Student: How does a binder grip a surface crowded with arginine and lysine, whose charged tips sit on long, greasy stems?

Tutor: That is the problem posed by this mostly helical site on an HK97 gp10 family phage protein from Psychrobacter. Every structure and outcome here is a computational prediction, with no assay behind it.

Student: The target sequence is: MANEIEGLDEVIARMRTLGEPRKVKNAATRSARKAMNIVRKAAIESAKGLDDKDSSNRIWKNIITKPSKTKGYGYLMMRVGVKGGARKYPNTAPNRRKGVVGQTYETGGSSKNSGGDTWYWRFLEYGSASNSATPFLRPALNNNKGAAEAEFKRSFSEELDKEIAKL

The starting minibinder, our first parent sequence, is: DLLKRLFNEGQFQSAEGVLELFRRELREAEDLDEIFDEFSNLVEDEVKDPDIREYLQNEMFMIVYEVEDEMEE

Structure prediction before any mutation:
């Protein structure tokens, strides 16, 4: 079981030596998509319990996942979130230097999202002064990140084998 | 190839035009991964604004999920 990672590293190194960085990137991206779908589907199922019966807004229709570009191809980094809403810049040193603390920036919310304008999703995930949290993103990620990592490694090995076979 | 000529000659006037073409090509394709790779490579090579590149890549990522969900129906 532990040796699967070692085999993947050897294949990556061989493809880089042969000058195939674009194929490695594409294989990693395909594999990340499959792995993140595990977290995405878990978050959708969790969010279905949060439907607002009195509106047509549906948080589960607005759930998104994105790969992070901060790591190399042998690692899976993912973000899960919800389209929509607005955030305020928090009081951090970088934001104080930029002078943006307290200003609002858009997070892509609009009524044209398939689930409507679900701006309130942050209050459900994190709670508010008047309401306890009912998290749906953090549990989906935390409970499924092991499965997602396993799927990424399995799928990435398979995709790299396909590309090597074409050599 | 054809996609590169469409990208260059049809000159997508906006990111939305690129995404609409991508969605159409996915729905007609037998291999969604091949179409995604082609568009992702074209965006990396032809779109100079890094913010627009990131936007397009992220939107294409989600569009693949949408098309896959439709096909499961």

Each swap changes the binder. Take Y65K: Tyr65 lies against the target's Arg33, Asn37 and Arg40 and hydrogen-bonds to Arg33's backbone.

Tutor: The candidate ranks far lower, with no reliable pose. Lysine probably suffers from losing the ring and bringing positive charge near arginines.

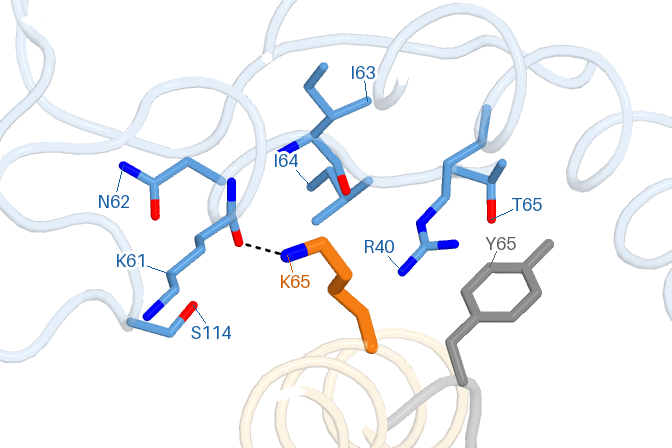
Y65K near target Arg40, Ile64 and Thr65, with the old side chain gray, the new one orange and target residues blue. The close-ups each come from a single predicted structure, whose polar contacts are dashed; the text counts only contacts that most of the models share.

Student: And Y65I, at the same spot?

Tutor: Computed binding goes down, and the pose is uncertain. Isoleucine is uncharged, so tyrosine's shape or hydrogen bond seems to matter too.

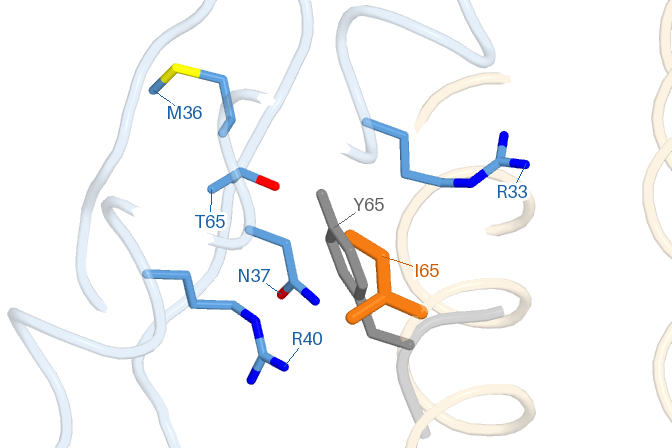
Y65I beside target Arg33, Asn37 and Arg40.

Student: What about D33Y, F36Q, D37W and D69E? Asp33, Asp37 and Asp69 form salt bridges with target Arg33, Arg30 and Arg40 respectively, while Phe36 touches target Thr29.

Tutor: That ranks much lower, without a dependable pose. Removing acids near arginines may hurt, but no single swap can be blamed.

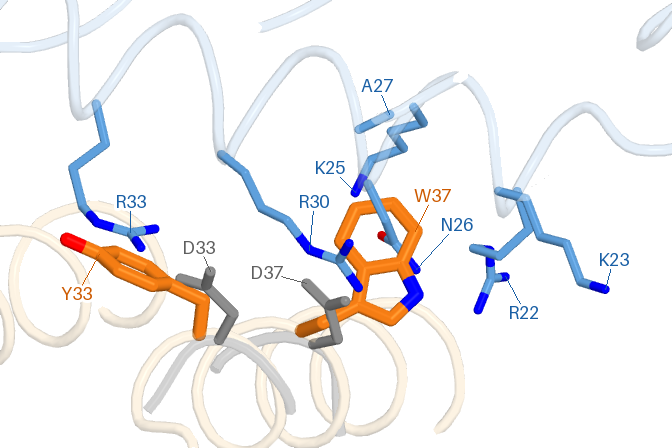
D37W and D33Y, overlaid on the parent's pose, near target Asn26, Arg30 and Arg33.

Student: Suppose we combine F36Y, Y65V, E66P and E72R. Besides the two aromatic positions, that changes Glu66, which grazes target Lys83, and Glu72, paired with target Lys41.

Tutor: It is predicted to bind worse, and its placement is unclear. Ring loss, charge reversal and a proline within a helix are all suspects.

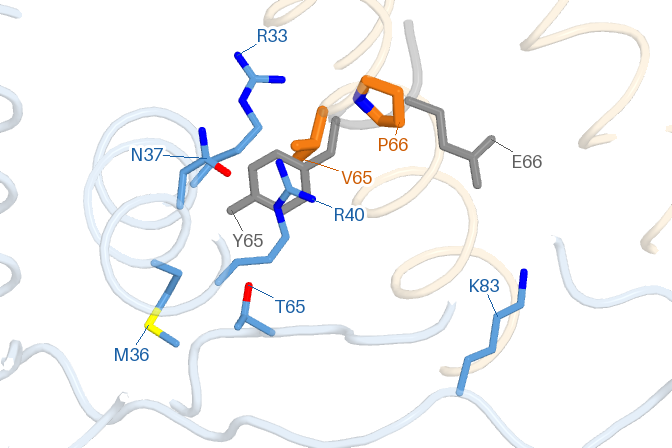
Y65V and E66P with target Arg33, Arg40 and Lys83.

Student: How about S40W, D45E, F61T and V64D? On the target, Ser40 brushes Lys25, Asp45 pairs with Arg22, Val64 touches Arg33, and Phe61 nestles among Thr29, Arg33, Met36 and Pro67.

Tutor: Computed binding drops sharply, leaving no trustworthy pose. Polar replacements for Phe61 and Val64 plausibly spoil a hydrophobic patch, though neither is isolated.

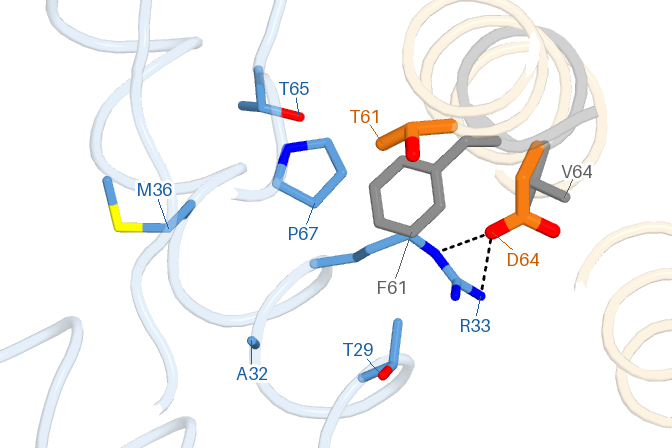
F61T and V64D near target Thr29, Arg33, Met36 and Pro67.

Student: And D33E, F61W, Y65S and D69W, changing both rings and both acids around target Arg33 and Arg40?

Tutor: They are predicted to impair binding greatly, with the pose unresolved. Serine cannot cover tyrosine's surface, and the tryptophans might crowd their neighbours.

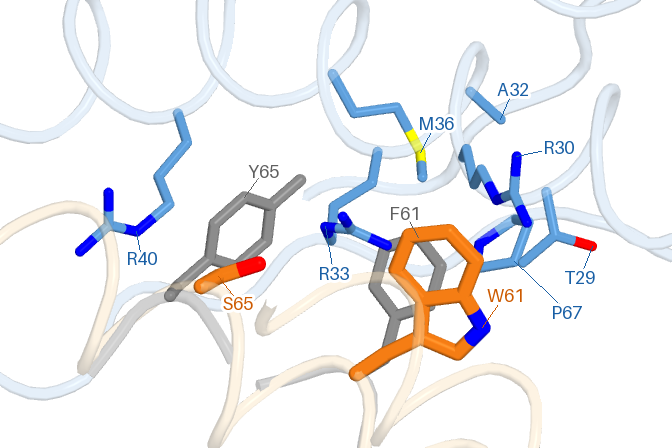
F61W and Y65S, overlaid on the parent's pose, near target Arg33, Met36 and Arg40.

Student: What does E66D do to that glancing contact with target Lys83?

Tutor: The ranking is about unchanged, so the parent stays. Asp66 makes no lasting contact, while binder Glu59 pairs with Lys83, perhaps compensating.

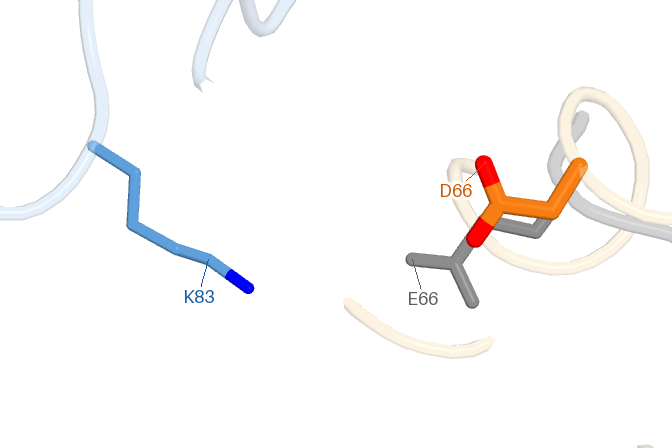
E66D near target Lys83.

Student: Consider D33Y alone. Asp33 rests against target Arg30 as well as pairing with Arg33.

Tutor: It ranks lower and has no convincing pose. A bulky neutral ring apparently cannot replace a carboxylate between those arginines.

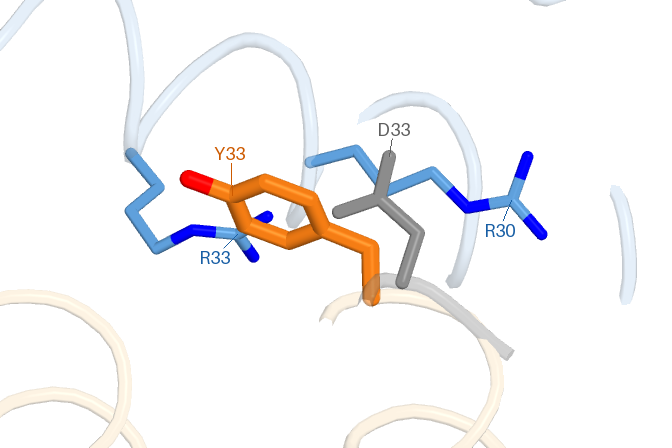
D33Y, overlaid on the parent's pose, beside target Arg30 and Arg33.

Student: What of D33S, D37K, E44N and D45L? The aspartates pair with target arginines, and Glu44 skims target Lys25.

Tutor: Computed binding goes down steeply, and no pose is secure. Stripping acids and adding lysine probably clashes with this positive surface.

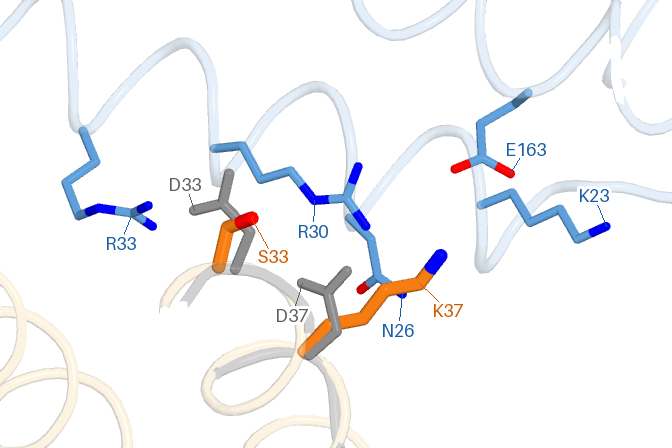
D33S and D37K, overlaid on the parent's pose, near target Asn26, Arg30 and Arg33.

Student: And D37E? Asp37 touches target Asn26 and pairs with Arg30.

Tutor: It ranks about level, and the parent stays. Glutamate keeps both contacts, suggesting some tolerance for length here. Binder Phe61 also reaches target Lys66, and binder Glu68 pairs with target Arg33.

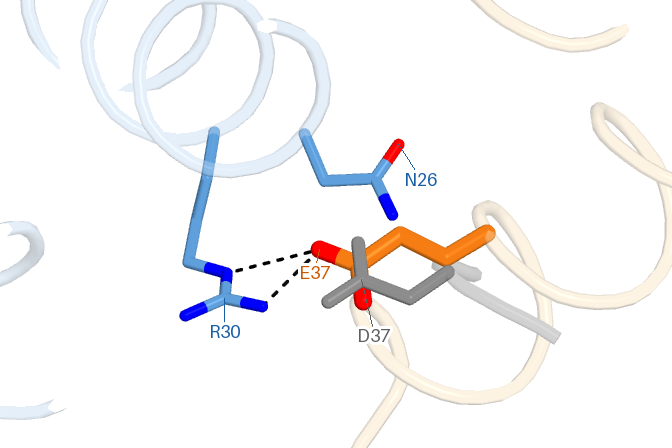
D37E with target Asn26 and Arg30.

Student: Now F36L, D37N, E44A and E72Q, whose original residues meet target Thr29, Arg30, Lys25 and Lys41 respectively?

Tutor: This candidate is predicted to bind worse, with a doubtful pose. Amides resemble acids but cannot form salt bridges, which may contribute alongside the lost ring.

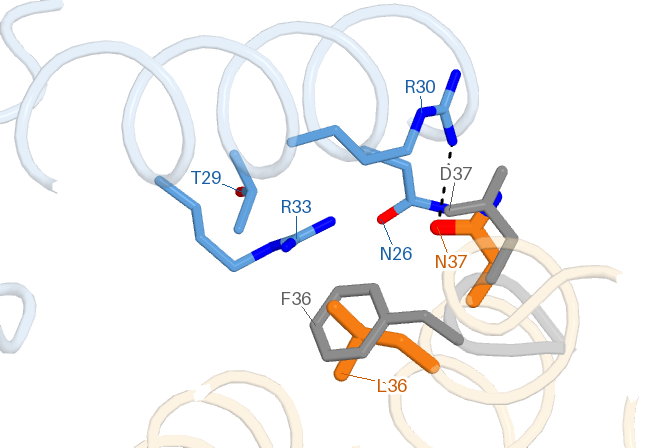
D37N and F36L near target Asn26, Thr29, Arg30 and Arg33.

Student: What about M60S? Met60 has no persistent contact with the target.

Tutor: It is predicted to improve binding and becomes the parent sequence. Ser60 makes no contact either, but binder Phe36 gains target Arg30 and Arg33, and binder Asp33 pairs with target Lys34. Binder Asn41 loses its hydrogen bond to target Arg22. Perhaps the helices settle differently; the cause is unclear.

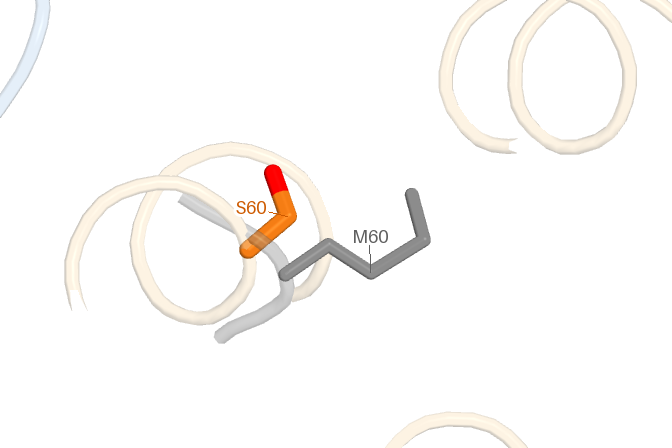
M60S, with no target residue close enough to show.

Student: And N58H, where Asn58 leans on target Lys66?

Tutor: Computed binding holds about steady, so the M60S parent remains. Histidine adds contact with target Pro67 and a hydrogen bond to Thr65's backbone. Binder Asn41 regains its bond, but binder Ser40 loses one to target Lys25, possibly offsetting the gains.

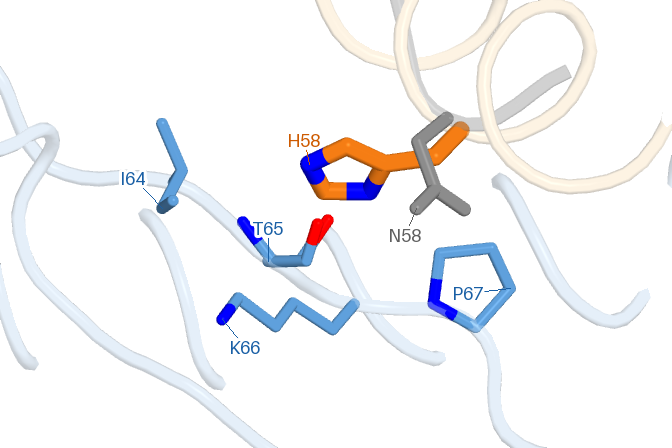
N58H beside target Thr65, Lys66 and Pro67.

Student: How does E59D fare? Glu59 only just reaches target Lys83.

Tutor: It ranks lower. The shorter acid loses that touch, binder Phe36 leaves target Arg33, and binder Ser40's hydrogen bond disappears. Reach may matter here.

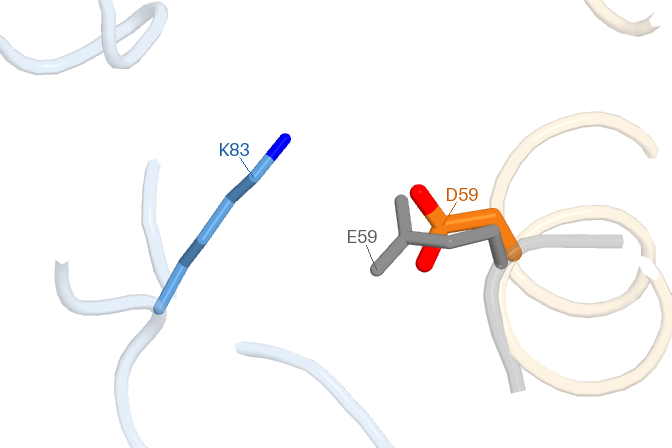
E59D near target Lys83.

Student: What about Y65L, replacing the ring against target Arg33, Asn37 and Arg40?

Tutor: That is predicted to impair binding. Leucine touches those same residues but loses the backbone hydrogen bond. Binder Asp69 gains target Lys41, while binder Asp33, Phe36 and Ser40 shed contacts. Greasiness alone seems insufficient.

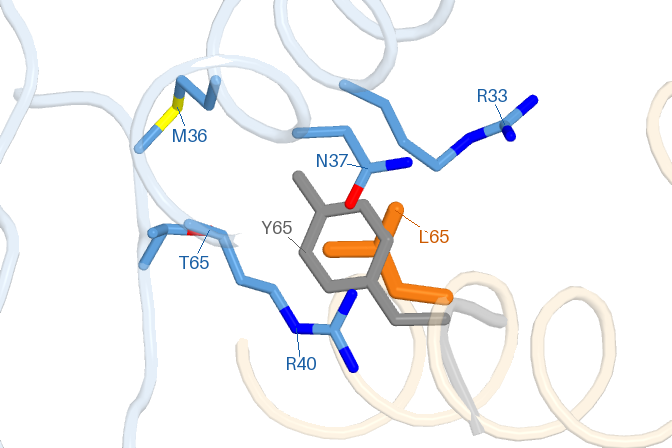
Y65L against target Arg33, Asn37 and Arg40.

Student: And Y65W, replacing the same tyrosine?

Tutor: Computed binding goes up, making this the parent sequence. Tryptophan keeps tyrosine's contacts, hydrogen bond included, and extends to target Met36 and Thr65, although binder Ser40's bond goes. A broad ring with a hydrogen-bond donor likely supplies what the nonaromatic replacements lack.

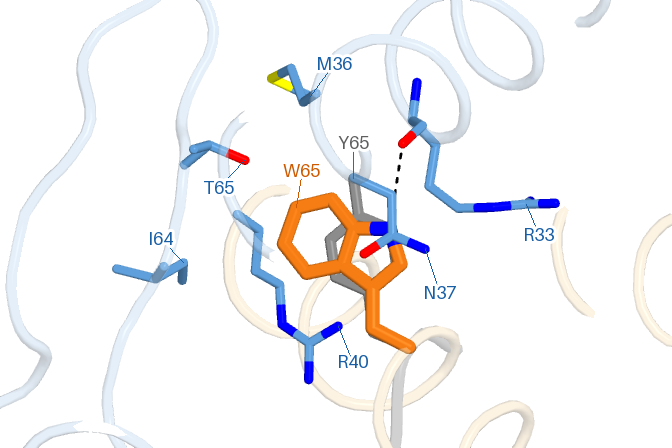
Y65W among target Arg33, Met36, Asn37, Arg40 and Thr65.

Student: What happens with D45E alone, given Asp45's salt bridge to target Arg22?

Tutor: The candidate ranks lower. The bridge survives, but binder Asn41 loses a hydrogen bond to target Asn26. The extra length may nudge the helix.

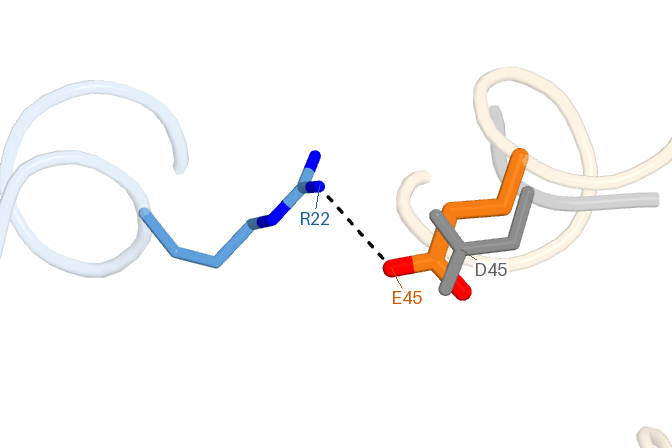
D45E with target Arg22.

Student: And D1S, R23H, S40R and M62F? Met62 lies against target Ile63 and Ile64; the others make no regular contact in this parent.

Tutor: Together they are predicted to bind better, and they carry forward. Binder Phe62 meets target Ile64 and Lys83, and binder Arg40 rests on target Thr29. Ser1 and His23 stay clear, and binder Asn41 loses its bond to target Asn26. New packing may explain the gain, but the credit cannot be divided.

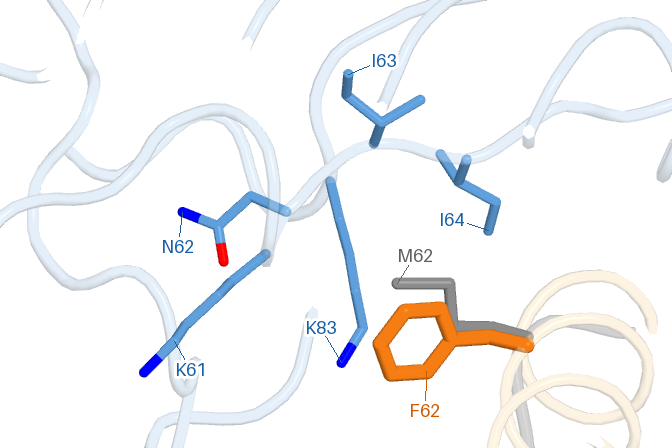
M62F near target Ile63, Ile64 and Lys83.

Student: Which design comes out best overall?

Tutor: That one, carrying D1S, R23H, S40R, M60S, M62F and Y65W. It ranks far higher than the start, with a confidently predicted interface.

Its sequence is: SLLKRLFNEGQFQSAEGVLELFHRELREAEDLDEIFDEFRNLVEDEVKDPDIREYLQNESFFIVWEVEDEMEE

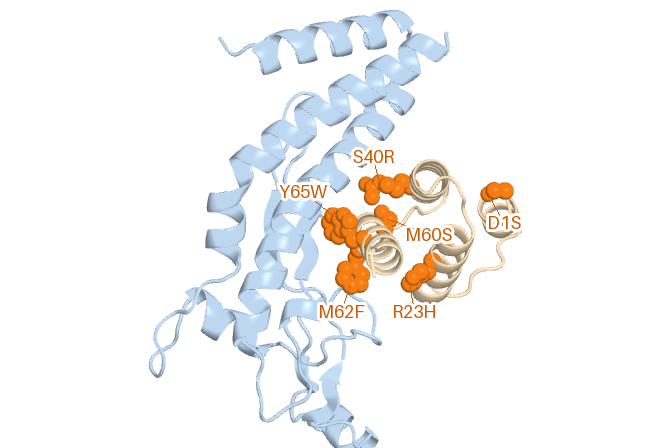
The final complex, with the target pale blue, the binder pale orange and side chains changed from the start as orange spheres.

Student: So what does this target want from a binder?

Tutor: The predictions favor an aromatic centre ringed by acids. Binder position 65 prefers a large ring that can hydrogen-bond to target Arg33's backbone, with tryptophan ahead of tyrosine. Phe36, Phe61, Phe62 and Val64 cover nearby nonpolar surface and side-chain stems, though none is tested alone.

Around them, binder Asp33 and Glu68 pair with target Arg33, Asp37 with Arg30, Glu44 with Lys25, Asp45 with Arg22, Glu59 with Lys83, Asp69 with Arg40 and Glu72 with Lys41. Length can matter: the predictions prefer aspartate at 45 and glutamate at 59, while 37 accepts either. Away from the contacts, they favor serine over methionine at 60.

They argue against lysine or aliphatic residues at 65, tyrosine at 33, and removing several acids at once.